# Fitting a minibinder to the side of a copper-binding helical bundle

The target is a four-helix bundle copper-binding protein from Haloarcula mannanilytica. The binder covers two neighboring helices and the loop between them, a surface where leucine, isoleucine and methionine side chains lie among charged ones.

Target sequence: MHRLSGAGCETALPIADGQPSHASYSLVGEQAVADTAMSQPLTDASHLSERERECLELCRRAVEVCEWCADECAGLDGMTECVRHCRDVTDIASLHCKLLARGSEHREAMAGLCATVCRECAEECRQHDHDHCRTCAEVLSECAEACESMVK

Starting minibinder: QAADAADAAGADLSGLSVEEQLRVYRRILRAIYRRYKGRGSPDFYRSFDQAFDVLDRLIRRRERNQ

Backbone model:
């Protein structure tokens, strides 16, 4: 499936500057400040409850950890399924984050799907004796719990 | 509505196999897509395409293991 990002654009990713520039500056220069800025400006998070903001944060972490875990797995034999599950989490959690940010009335259903994919990936990661797999499984279990709490 | 709460939970849909849960989520995702059609950037629609591909792949994997 083709992604049009990076294709035909003058730069590799023309939306790279689409993120809040001042938050990006803070993140690069001052990590503590970047953490604060990223936790506050959730597209004017007044439409998200505290639980939903926590779920959004954990789903972003799930995307990050799964990208890292998949990259670590790519150089190892026998890890194809782990890579595939990590990519599935990345795809589903990214959509979930977008729907949360938009205040979608369907965010509870997406949370259910996200929790399912996260738990399946965590179970796959637990079958492998690598530190990155263990870390990924722990993060994904926390993300799944946050997503499940949104359904209740 | 109460019957669908288990589907939305995603953690342990009572009485449904994982394969059945995935089919429910695919149906729900189609409904979500319909609601947002015409309201998103190309990146937003790409996210839906990726999610559908994930669901289709997971469902086919379950069908093979039967």

Every structure and binding effect here is computed, and none has been measured. Each step mutates the parent, the best design so far, and is compared with it. Mutations are always in the 66-residue binder, and all higher residue numbers belong to the target.

## Binder helices 2 and 3

Step 1 is Y25L+R35Q. Y25 rests on the target's G112 and L113 and hydrogen bonds to the G112 backbone, while R35 forms a salt bridge with E105 and leans on H106. Predicted affinity is essentially unchanged, and the parent stays. L25 keeps only L113, and Q35 merely grazes the target's loop, so neither polar link seems essential.

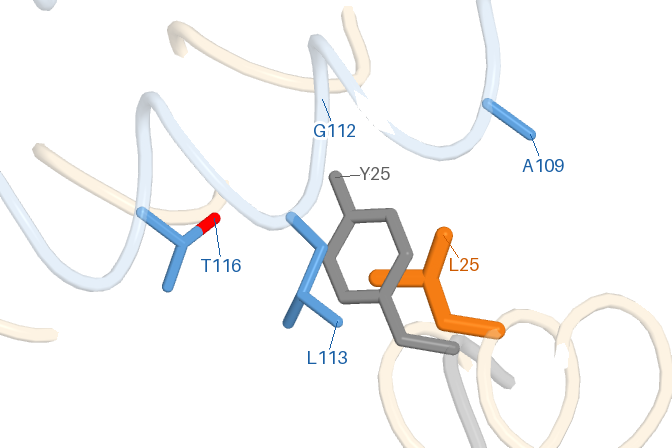
Y25L near the target's G112, L113 and T116, with the old side chain gray, the new one orange and target residues blue. Each close-up shows one of several predicted models, with close polar atoms joined by dashes; the discussion ignores those that don't recur across predictions.

In step 2, S41D+Q50R changes a loop serine with no lasting target contact and a glutamine lying against D91. The variant ranks higher and becomes the parent. R50 forms a salt bridge with D91, despite approaching the positive K98, and D41 brushes R102. Both place a charge near its opposite, which probably helps, though their contributions cannot be separated.

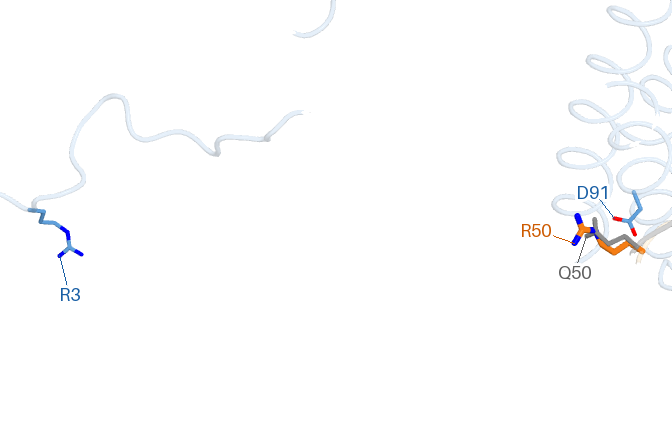
Q50R with the target's D91 and R3.

Step 3 makes Y25E+S47L+V54I. Y25 covers G112 and L113, S47 hydrogen bonds to K98, and V54 touches D88 and I92. Predicted affinity falls sharply. L47 reaches D91, S94, L95 and K98 but cannot keep the hydrogen bond, I54 keeps valine's partners, and E25 retains only L113. A charge beside that leucine may be costly, or the added bulk may shift the binder, whose I32 loses L99 and M110.

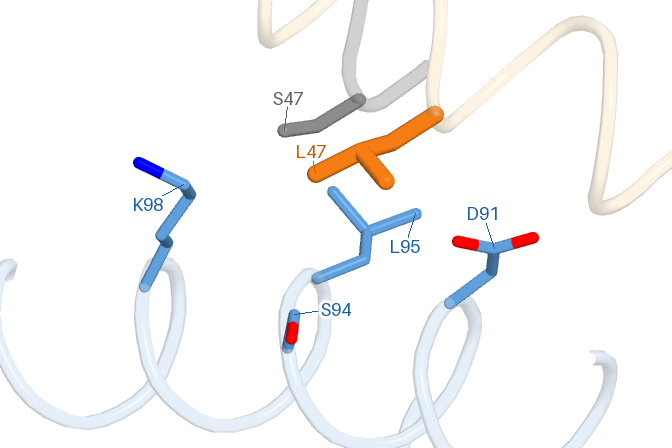
S47L among the target's D91, S94, L95 and K98.

Next comes F44Y+A51I+R61Y, step 4. F44 lies across K98, L99 and R102, A51 skims I92 and L95, and R61 bonds with E81 and H85. The predicted effect is strongly negative. No reliable bound arrangement emerges, so the new contacts are unknown. Crowding at position 51 and the lost salt bridge to E81 are both plausible causes.

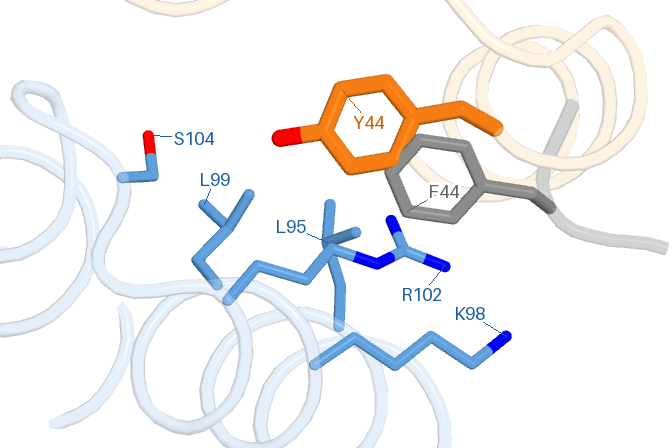
F44Y with the target's L95, K98, L99, R102 and S104.

## Binder helix 1

Step 5, D7P+G10I, replaces two residues that make no consistent contact with the target. The design ranks about level with the parent, which is retained. P7 still has no partner and I10 only grazes V151, suggesting that these positions contribute little.

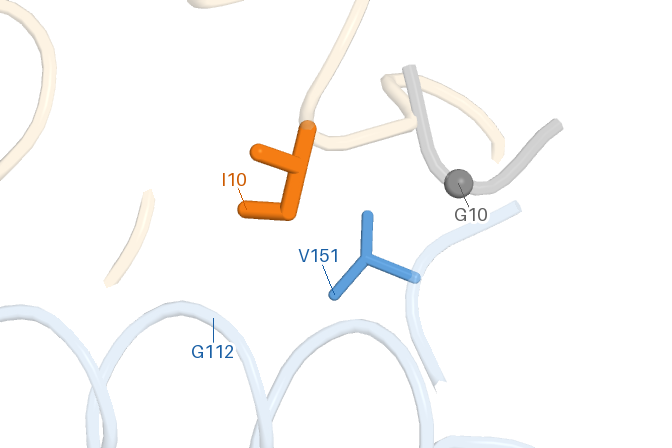
G10I near the target's G112 and V151, with the old binder overlaid on the new pose.

## The central patch and its borders

Y25Q+F48A, step 6, removes two aromatic rings, one on G112 and L113 and the other on L95. Predicted affinity drops steeply, and the binder's placement becomes uncertain. Since leucine is tolerated at position 25 in step 1, a general loss of hydrophobic cover is a likelier explanation than a specific need for tyrosine.

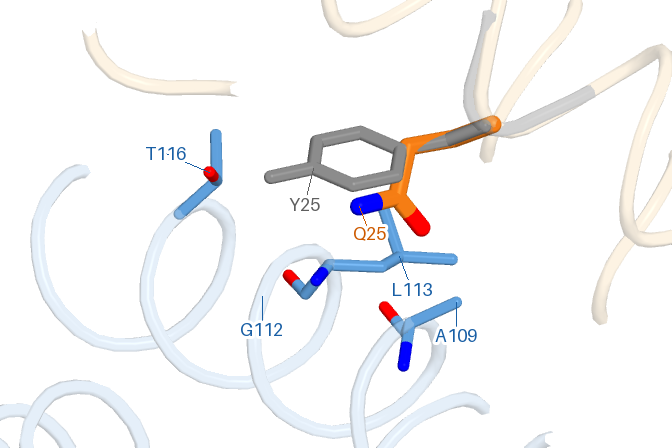
Y25Q near the target's G112 and L113, with the variant overlaid on the parent's pose.

Step 7 tries I32V+A51M. I32 nestles against L99, H106 and M110, while A51 only just reaches I92 and L95. This variant ranks far lower, with no dependable model of the complex. Valine could leave a gap, and methionine could overfill the space where alanine fits.

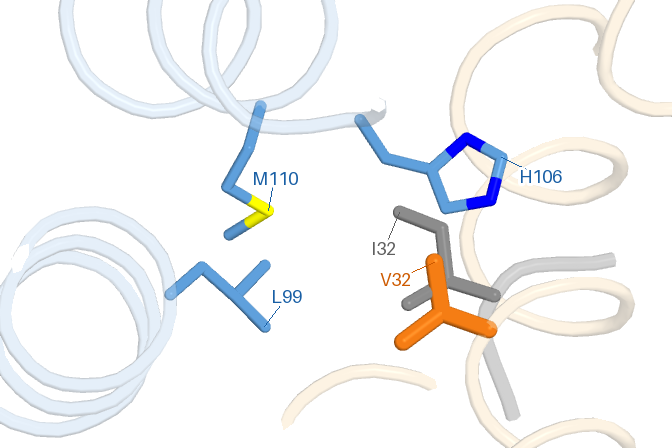
I32V with the target's L99, H106 and M110.

In step 8 the mutations are Y36D+L58F+R62F. Y36 touches L99 and S104, L58 sits loosely by D88, V117 and E120, and R62 pairs with E120. The predicted effect is large and negative. D36 loses hold of the target, F62 gives up the salt bridge, and F58 presses against D88, V117 and E120. Uncovering L99 while setting nonpolar rings beside carboxylates probably outweighs any added packing.

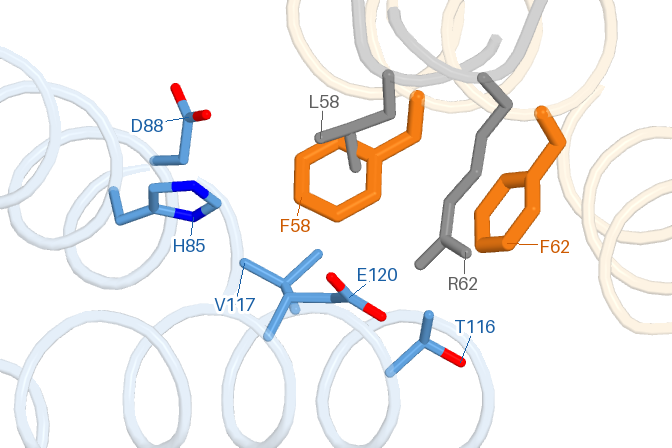
L58F+R62F near the target's D88, V117 and E120.

Step 9 combines I32V+F48M+R57Q. In the parent, I32 meets L99, H106 and M110, F48 covers L95, and R57 lies along R84 while forming a salt bridge with D88. Predicted affinity falls a long way, and the pose is too uncertain to read. I32V is shared with step 7, but it never appears alone, and the lost ring or charge could matter as much.

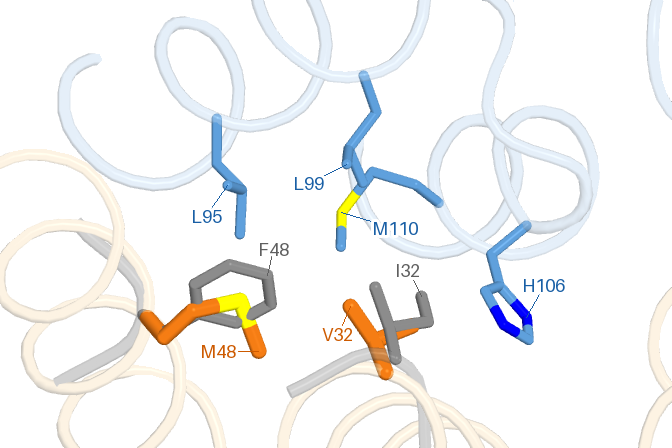
I32V+F48M with the target's L95, L99, H106 and M110.

L29N+F44W follows as step 10. L29 lightly touches L95 and M110, and F44 spans K98, L99 and R102. The design ranks much lower and has no trustworthy docked position. Asparagine would bring an amide into greasy surroundings, and tryptophan may be too large for its site.

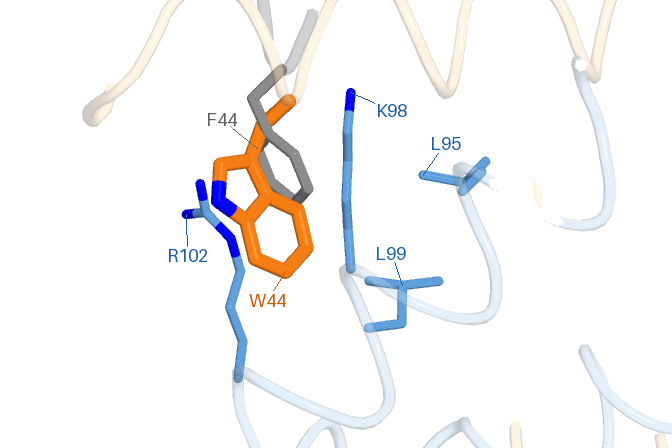
F44W near the target's K98, L99 and R102, with the variant overlaid on the parent's pose.

## The charged edges

Step 11, D41Q+R57M+R62Y, removes three charges: D41 just reaches R102, while R57 and R62 form salt bridges with D88 and E120. The predicted effect is heavily negative. The binder's position is unresolved, but losing so much charge complementarity at once is a reasonable suspect.

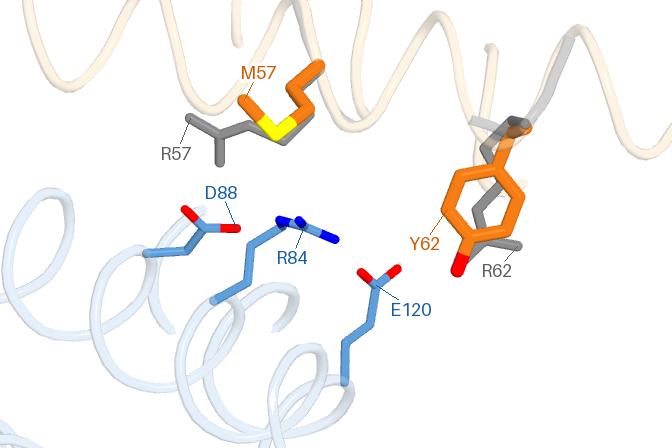
R57M+R62Y near the target's R84, D88 and E120, with the variant overlaid on the parent's pose.

Step 12 applies I32Y+R35S to the isoleucine against L99, H106 and M110 and the arginine paired with E105. Predicted affinity falls. Y32 keeps L99 and H106 but trades M110 for S104, and S35 loses touch with the target. Step 1 gives up the same salt bridge without an overall cost, so a poorly fitting tyrosine is the likelier, though unproven, cause.

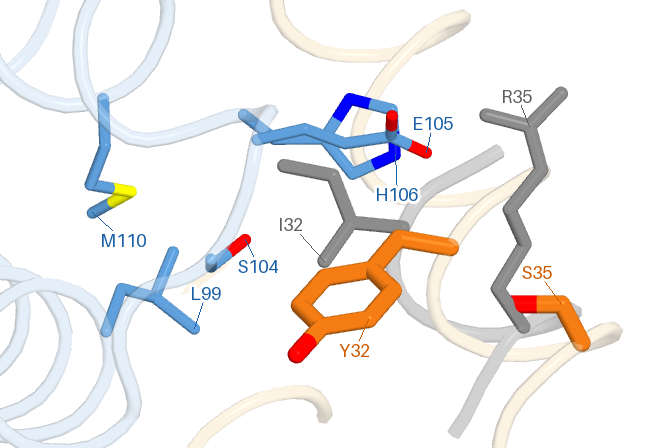
I32Y+R35S with the target's L99, S104, E105, H106 and M110.

With D7Q+R57F, step 13 changes an aspartate that has no steady partner and the arginine contacting R84 and D88. It ranks lower than the parent. Q7 makes no contact either, and F57 still lies on R84 but cannot pair with D88. That missing salt bridge probably explains the decline.

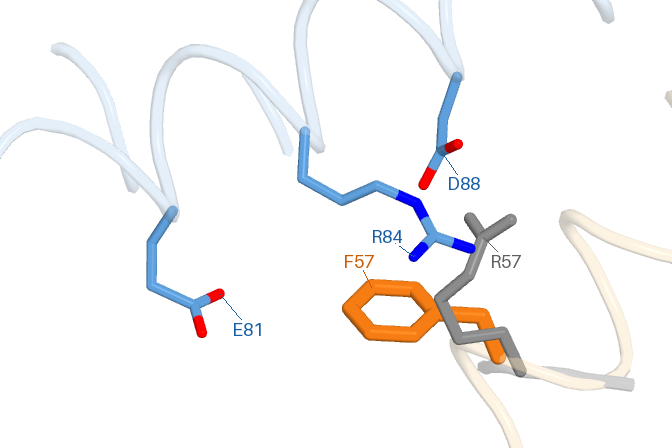
R57F with the target's E81, R84 and D88.

## Packing along the target's two helices

Step 14 is V54A+L58M. V54 sits against D88 and I92, and L58 makes only glancing contact with D88, V117 and E120. Predicted affinity rises, making this the new parent. A54 keeps both partners, M58 settles onto T116 and V117, and the binder's A51 now rests on I92 and L95. A smaller side chain may let helix 3 sit closer while flexible methionine fills the space nearby, although neither is tried alone.

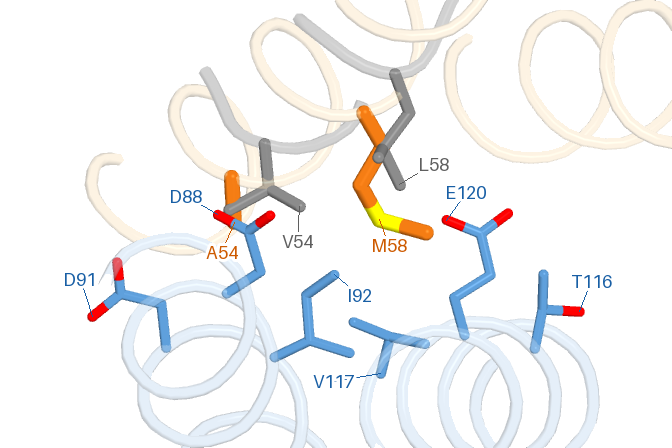
V54A+L58M with the target's D88, I92, T116 and V117.

Step 15 brings I32L+F44M+R62H. I32 contacts L99, H106 and M110, F44 contacts K98, L99 and R102, and R62 forms its salt bridge with E120. The predicted effect is positive, and all three mutations carry forward. L32 and M44 each let go of L99 but keep their other partners, while H62 hydrogen bonds to E120 and lies against it. The binder's A9 and I28 gain H106, and L29 gains M110. A better overall fit around those target residues may be the reason.

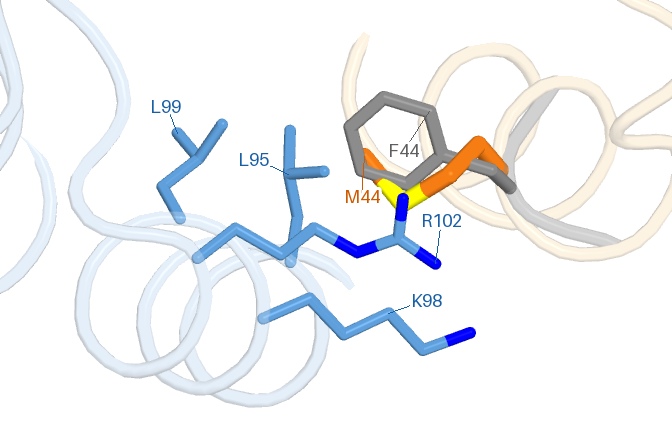
F44M with the target's L95, K98, L99 and R102.

In step 16, A9V+L22F enlarges an alanine resting on H106 and a leucine that skims L113 and T116. The variant ranks lower. F22 lies against L113, T116 and E120, but V9 loses H106. The binder's I28 also leaves H106, A51 leaves I92, and M58 leaves T116, so the extra bulk seems to disturb packing elsewhere.

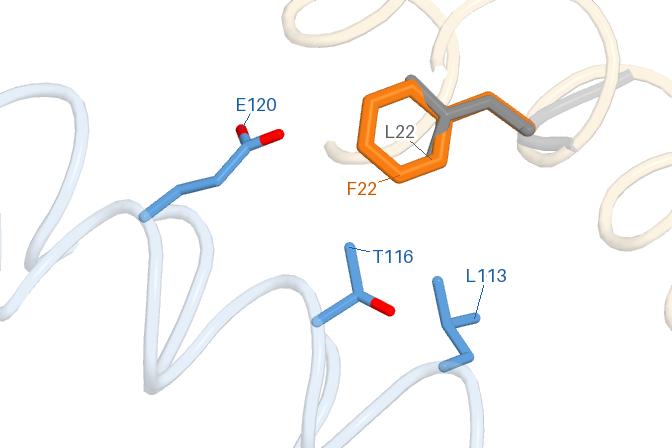
L22F near the target's L113, T116 and E120, with the old binder overlaid on the new pose.

## What this surface wants

The best design comes from step 15 and carries I32L+S41D+F44M+Q50R+V54A+L58M+R62H. Its predicted affinity is far above the starting design's, and its interface is modelled with confidence.

Final minibinder: QAADAADAAGADLSGLSVEEQLRVYRRILRALYRRYKGRGDPDMYRSFDRAFDALDRMIRRHERNQ

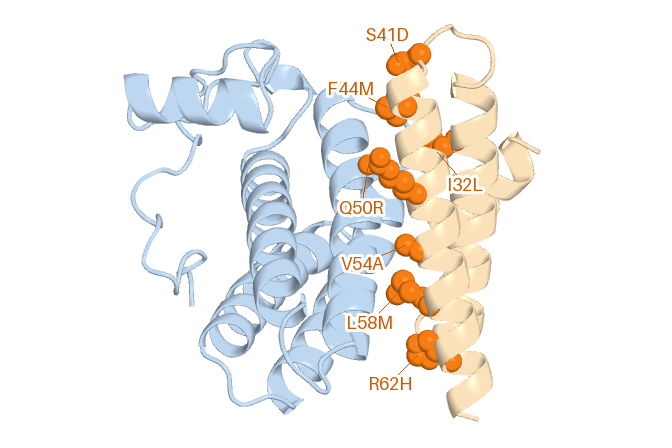
The final complex, with the target pale blue, the binder pale orange and side chains that differ from the start shown as orange spheres.

The predictions favor a closely fitted hydrophobic center, with the caveat that every step changes several residues. On the binder, that means Y25 and L55 over the target's L113, I28, L29 and L32 around M110, F48 on L95, and M58 on T116 and V117. Small side chains suit positions 51 and 54 opposite I92, and position 9 opposite H106. Flexible M44 lies along K98 and R102.

Around that center, they favor matching the target's charges: binder R50, R57 and R61 by the acidic D88 and D91, D41 opposite R102, and a hydrogen bond donor such as H62 at E120. The binder's R35 salt bridge and positions 7 and 10 appear less important.

The changes to avoid are those found in lower-ranking designs: polar replacements at binder positions 25, 29 and 36, extra bulk at 51 and 54, larger rings at 44, valine or tyrosine at 32, and loss of F48 or the charge on R57.